# Replacements in a minibinder for a DUF4325 protein

The target is a DUF4325 domain-containing protein from Pseudomonadota.

Target sequence: MDVIRVVQDFHPRPAGRYPADGEGNGTTFRERFLLPALRNRTPVVVDLDGAPGYPSSFLEEAFGGLVREQVKPEVIREFLKFKYSQPGFKRYERRIWEHIDRASMVSN

Starting binder sequence: DALTVEDRIFRALDKAADRAVRRLERELRRRGFSRREVRRRTYAFHLALLPIQQAIAAAVGDVPRALRLFRRRARRLARRYLRRDV

Predicted complex (target, then binder):
């Protein structure tokens, strides 16, 4: 089981959708950290702590983009989990699942 | 988990932040900023909205008032990102 610490392993200020937006963008996060684990059906835990917060465009591209990259929503639900202790960060996990669900309705 | 008033406010502010970023993007393009500068500035602006969203969600107990306050603060903040010396 891989634990991906967004701040420590990727970027301290995640934002943006595409590489041209900045190094902390959602496409790069998805491609480097999420897709390899999920395509191999390997459990992955994303640790959200340490960031100032998560802009919705980053979350939509990183996580909603999994559906666009042909990862089935049931695979995402089974293998992707979240970890956080900062107050209010449960709302980011909630927004992530909303993005995945919305992308699933469009793709299927 | 059932949606709370705080969760409804946060969702509304998140959508409002997205709209504020798109509005800034359009205005930057209208003013002739390069694609790179538009992306850099909207990236920074979106990050700067996060603490505003969090503070309003913690302090205000109803969606309409939270949206009015956020929109006012976001418009004020956006002016900073429209200046060419930023």

Nothing here is measured in a lab: every structure and every effect is a computer prediction.

1. Problem: With the starting binder as the reference, does replacing its Asp14 with Leu weaken or strengthen association with the target? Solution: It is predicted to weaken it greatly. Asp14, in helix 1, forms a salt bridge with target Arg95 and rests against target Ser56. Leucine has no charge to offer the arginine, a likely reason that the mutant cannot be placed reliably on the target.

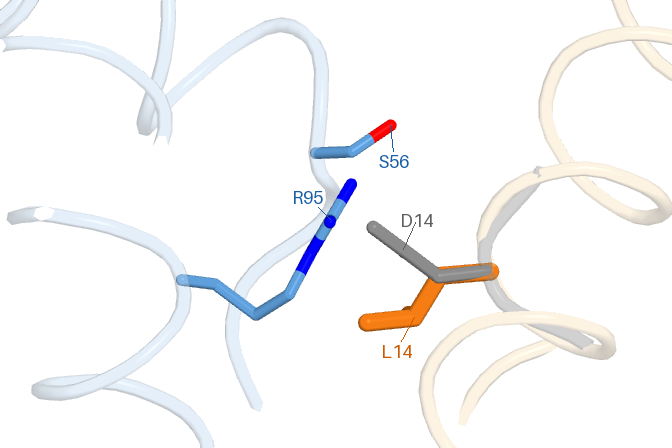
Asp14 to Leu, laid onto the reference's pose, with the old side chain gray, the new one orange, and target Ser56 and Arg95 blue. Here and below, any dashes link polar atoms that lie close in one sampled model; some don't hold up in repeat predictions, and the text doesn't count them.

2. Problem: Does Phe10 to Asp belong under stronger binder, weaker binder or no change? Solution: Weaker binder, by a wide predicted margin. The ring of Phe10, in helix 1, lies against target Arg91, Tyr92 and Arg95, whereas the mutant has no dependable bound structure. Aspartate is probably too short to cover this patch, although its charge complements the arginines.

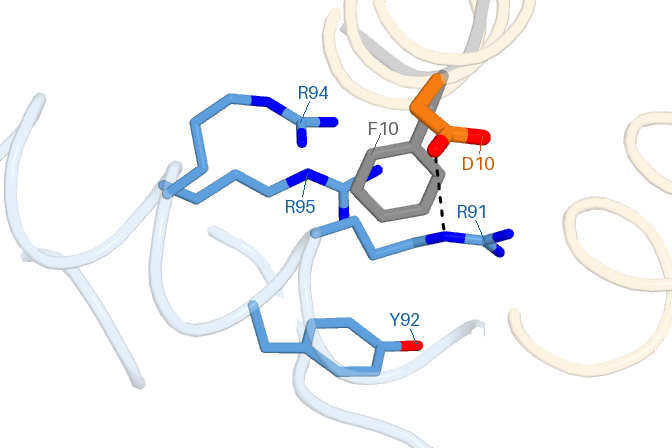
Phe10 to Asp, with target Arg91, Tyr92, Arg94 and Arg95.

3. Problem: Briefly, what does Glu6 to Arg do to binding? Solution: It impairs modelled binding. Glu6, in helix 1, forms a salt bridge with target Arg91. The replacement presumably turns attraction into repulsion, though the mutant's position is too uncertain to show this.

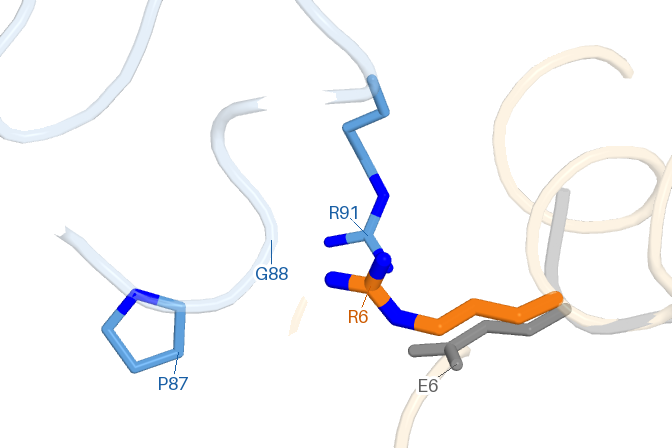
Glu6 to Arg, laid onto the reference's pose, with target Pro87, Gly88 and Arg91.

4. Problem: Does Arg39 to Gln weaken or strengthen the association? Solution: It weakens the predicted association. Arg39, in helix 2, leans on Ala20 in a target helix. The shorter, neutral glutamine may give up that contact, but no trustworthy complex emerges to confirm it.

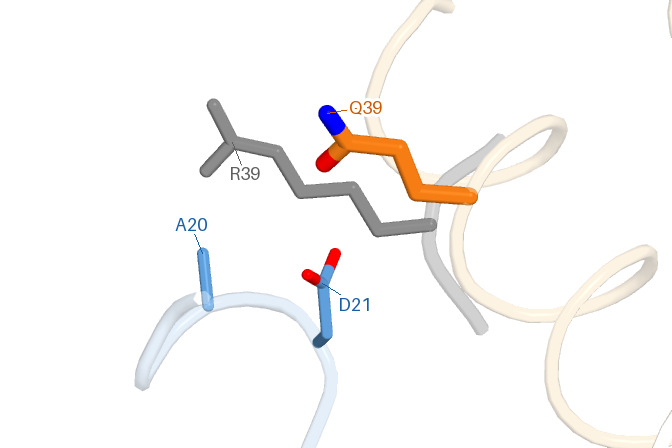
Arg39 to Gln, with target Ala20 and Asp21.

5. Problem: Is the Tyr43 to Trp mutant a stronger binder, a weaker one or unchanged? Solution: A weaker one, as modelled. Tyr43, in helix 2, hydrogen-bonds to the backbone of target Arg13 and fits against target Ala15, Gly16 and Asp21. The mutant's placement is unresolved. Tryptophan is bulkier and lacks the hydroxyl, so it probably suits this loop less well.

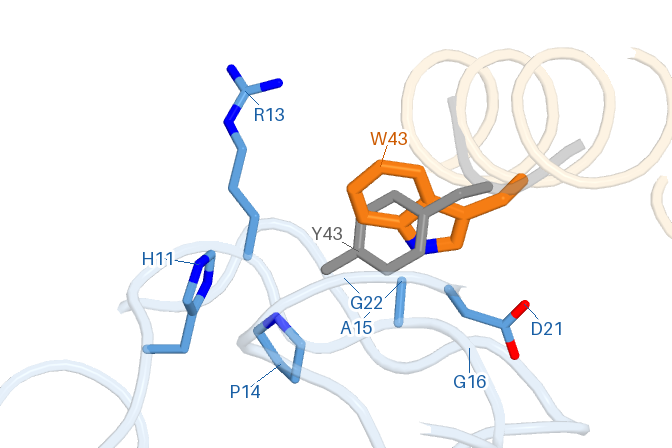
Tyr43 to Trp, with target residues including Arg13, Ala15, Gly16 and Asp21.

6. Problem: In short, how does Phe10 to Thr affect binding? Solution: Predicted binding suffers badly. The ring that covers target Arg91, Tyr92 and Arg95 is gone, and no convincing complex forms. Since threonine is neutral, the shortcoming it shares with aspartate is more likely reach than charge.

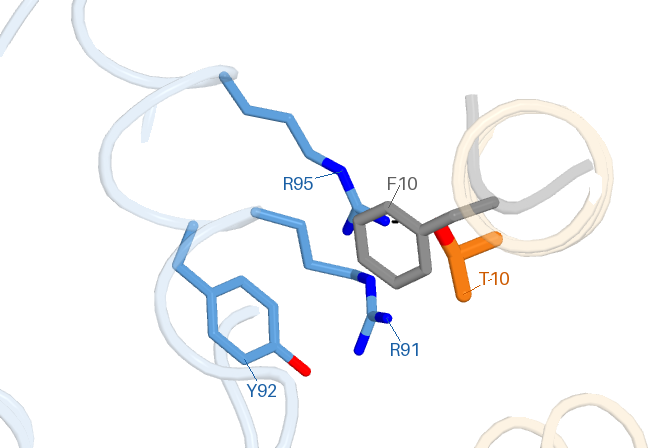
Phe10 to Thr, with target Arg91, Tyr92 and Arg95.

7. Problem: Does Glu25 to Arg loosen or tighten the association? Solution: It is predicted to tighten it, and this mutant becomes the reference. Neither side chain at this helix 1 position touches the target steadily, although binder Tyr43 gains a hydrogen bond to the backbone of target Ala15. The benefit may be indirect or electrostatic.

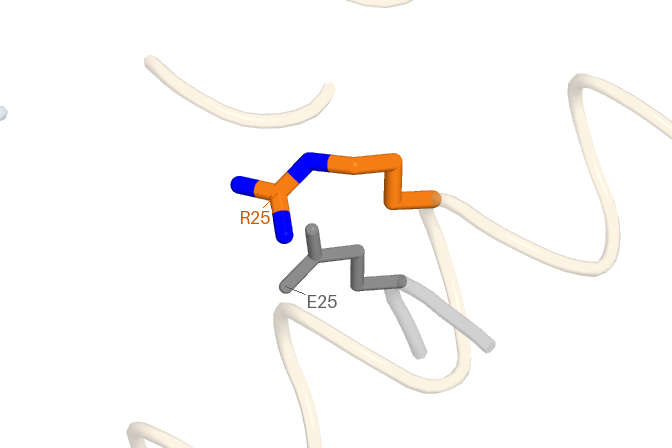
Glu25 to Arg, with no target residue close enough to draw.

8. Problem: Which bin takes Arg65 to Glu: stronger binder, weaker binder or no change? Solution: Weaker binder, by prediction. Position 65, in helix 3, has no lasting target contact before or after. Elsewhere, binder Tyr43 loses touch with target Asp21, and binder Arg11 comes near the like-charged target Arg102. How the replacement would cause these shifts is unclear.

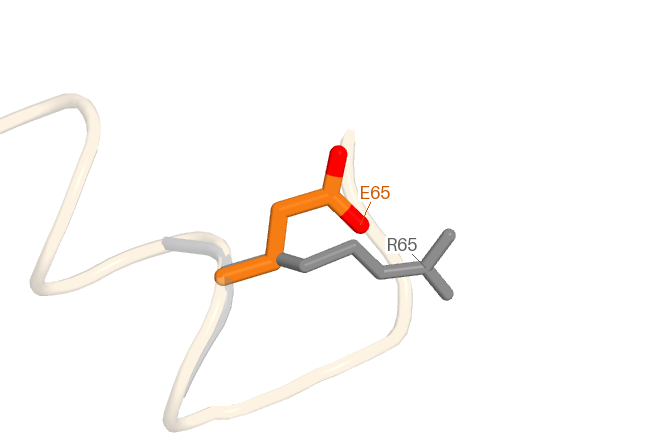
Arg65 to Glu, with the old binder laid onto the new pose and no target residue near enough to draw.

9. Problem: Briefly, what does Ile52 to Leu do to binding? Solution: It impairs computed binding. Neither residue at this helix 2 position engages the target consistently, so the contacts do not explain the loss.

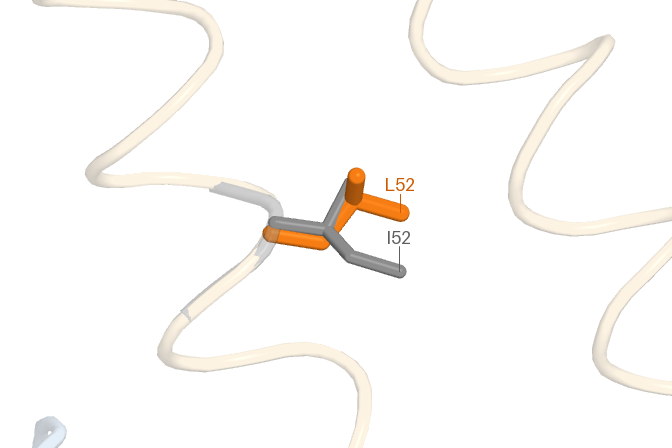
Ile52 to Leu, with the old binder laid onto the new pose and no target residue within drawing range.

10. Problem: Does Asp14 to Ser weaken or strengthen the association? Solution: It weakens the modelled association sharply. Asp14 pairs with target Arg95 and touches target Ser56, while the mutant has no reliable docking position. A small polar residue fares as poorly as leucine, which suggests that the negative charge is what matters.

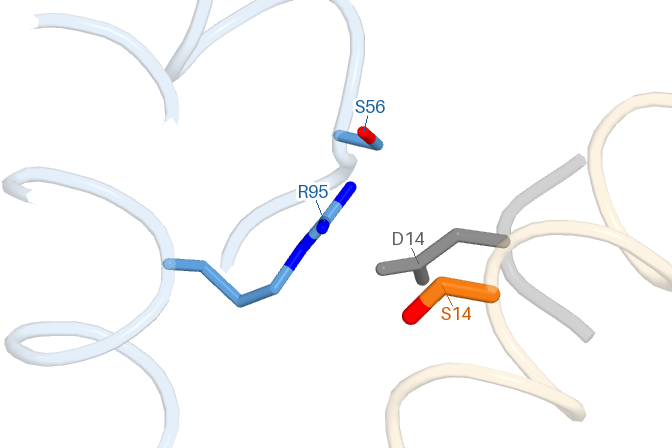
Asp14 to Ser, with target Ser56 and Arg95.

11. Problem: Does Leu47 to Val give a stronger binder, a weaker binder or no change? Solution: A stronger binder is predicted, and Val47 joins Arg25 in the reference. Leu47, in helix 2, touches target Arg13 and Ala15. Valine keeps only the Arg13 contact, but binder Leu50 now also reaches target Pro52 and Tyr54. The smaller side chain may let the helix settle more snugly against the target loops.

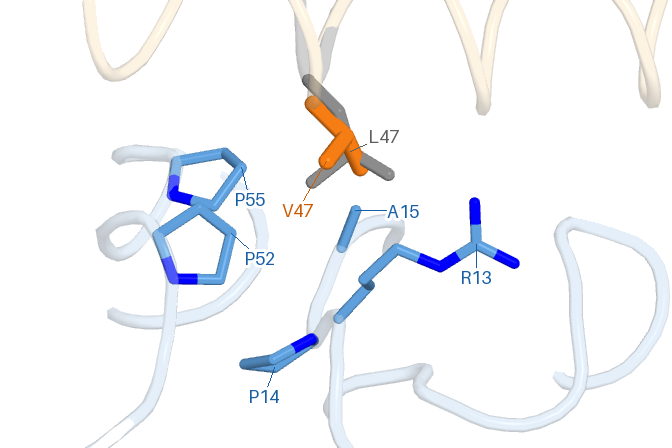
Leu47 to Val, with target Arg13, Pro14, Ala15, Pro52 and Pro55.

12. Problem: In short, how does Phe10 to Gln affect binding? Solution: It has essentially no predicted effect, so the reference keeps Phe10. Glutamine still lies against target Arg91 but misses target Tyr92. Among other shifts, the backbone of binder Asp7 hydrogen-bonds to target Arg95 and binder Arg25 pairs with target Asp21, while binder Leu50 leaves target Tyr54. Glutamine's length may supply what aspartate and threonine lack, though those were tried on an earlier reference.

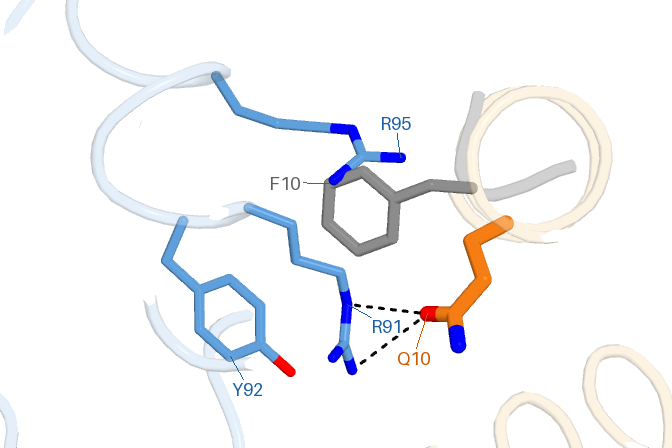
Phe10 to Gln, with target Arg91, Tyr92 and Arg95.

13. Problem: Does Arg11 to Glu weaken or strengthen the association? Solution: It is computed to weaken it. Arg11, in helix 1, sits near the positive target residues Arg95 and Arg102, yet rests on the former and forms a salt bridge with target Glu98. Glutamate merely grazes target Arg95. Losing the bridge and the packing apparently outweighs any relief from repulsion.

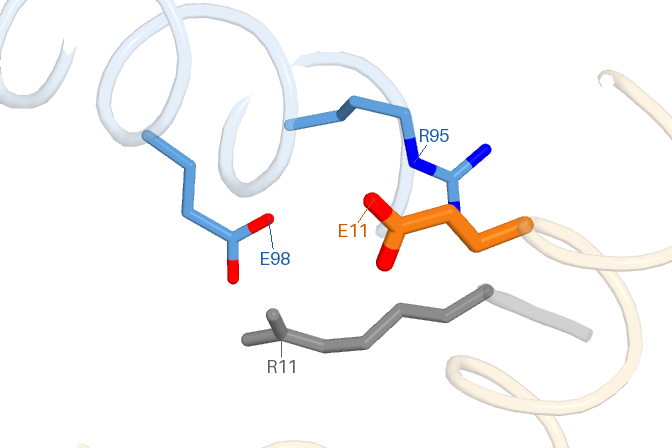
Arg11 to Glu, with target Arg95 and Glu98.

14. Problem: Where does Leu50 to Val fall: stronger binder, weaker binder or no change? Solution: It is a much weaker binder in the prediction. Leu50, in helix 2, spans the target loop of Pro52, Gly53, Tyr54 and Pro55. Of these, valine reaches only Gly53 and Pro55, so leucine's extra length seems important for covering this surface.

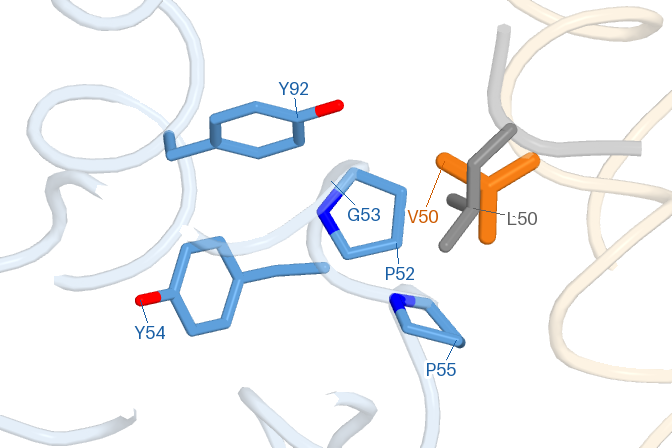
Leu50 to Val, with target Pro52, Gly53, Tyr54, Pro55 and Tyr92.

15. Problem: Briefly, what does Tyr43 to His do to binding? Solution: It impairs predicted binding. Histidine retains the hydrogen bond to the backbone of target Arg13, but loses the one to target Ala15 along with the contacts to target Asp21 and Gly22. With both a larger and a smaller ring doing worse, the site appears matched to tyrosine's shape and hydroxyl.

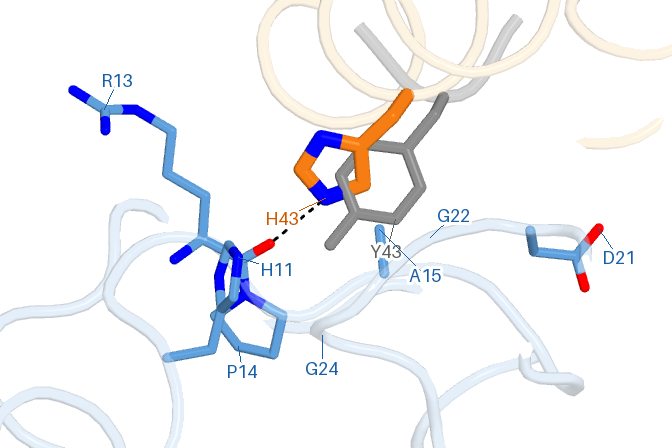
Tyr43 to His, with target residues including Arg13, Ala15, Asp21 and Gly22.

16. Problem: Does Lys15 to Pro weaken or strengthen the association? Solution: It strengthens the predicted association greatly, and Pro15 enters the reference. Position 15, in helix 1, makes no steady target contact either way. Elsewhere, binder Asp7 and Arg25 gain salt bridges with target Arg91 and Asp21 respectively, and binder Leu3 settles against target Arg94, while some other packing is lost. Proline usually disturbs a helix, and here it may reshape helix 1 in a way that suits the target.

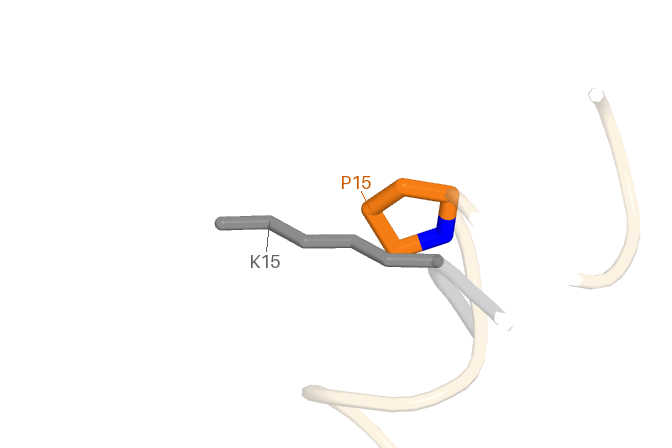
Lys15 to Pro, with no target residue close enough to draw.

17. Problem: Does Ala2 to Asp count as stronger binder, weaker binder or no change? Solution: No appreciable change is predicted, and Ala2 stays. Both residues only brush target Arg94 from the binder's opening loop, so the added charge seems to find no firm partner.

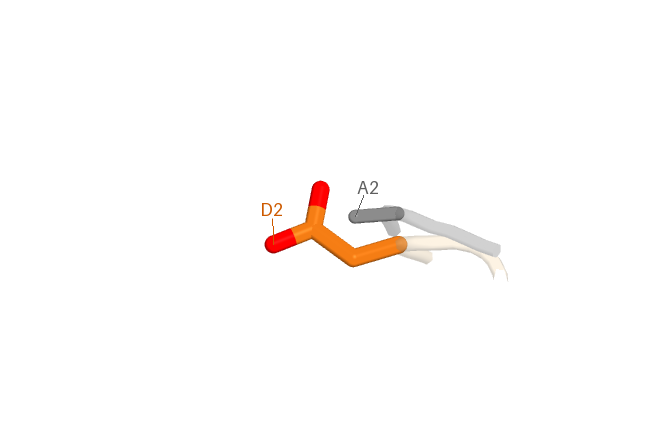
Ala2 to Asp, with no target residue near enough to show.

The best design overall carries Lys15 to Pro, Glu25 to Arg and Leu47 to Val. It is predicted to bind far better than the starting binder, with a confidently modelled interface.

Final binder sequence: DALTVEDRIFRALDPAADRAVRRLRRELRRRGFSRREVRRRTYAFHVALLPIQQAIAAAVGDVPRALRLFRRRARRLARRYLRRDV

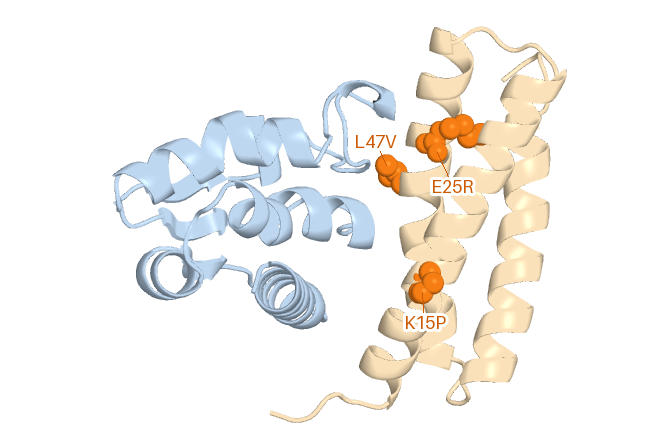
The whole final complex, with the target pale blue, the binder pale orange, and binder Pro15, Arg25 and Val47 as orange spheres.

Against this target, the predictions favor a binder that meets the basic helix with acidic side chains. Binder Asp1 pairs with target Lys90, Glu6 with target Arg91, Asp7 with target Arg91 and Arg94, and Asp14 with target Arg95. Binder Arg11 supplies the opposite charge for target Glu98. Among these, position 10 appears to need a side chain long enough to lie along target Arg91, such as phenylalanine or glutamine.

On binder helix 2, the predictions favor a close fit to the target's loops: tyrosine at 43 for backbone hydrogen bonds, compact valine at 47, and the longer leucine at 50. Arginine is preferred to glutamine at 39, beside target Ala20. Binder His46 touches target Pro55, and binder Gln54 hydrogen-bonds to target Pro52 and Tyr92, though neither is varied here. Back on helix 1, Pro15 is favored without touching the target, as is Arg25, which ends up paired with target Asp21.

The changes to avoid most, by prediction, are removing the charge at binder position 14 and placing short side chains at 10 or 50. Reversing the charge at 6 or 11, or putting tryptophan or histidine at 43, also carries a cost. So do Ile52 to Leu and Arg65 to Glu, which shows that a position without target contacts is not necessarily free to change.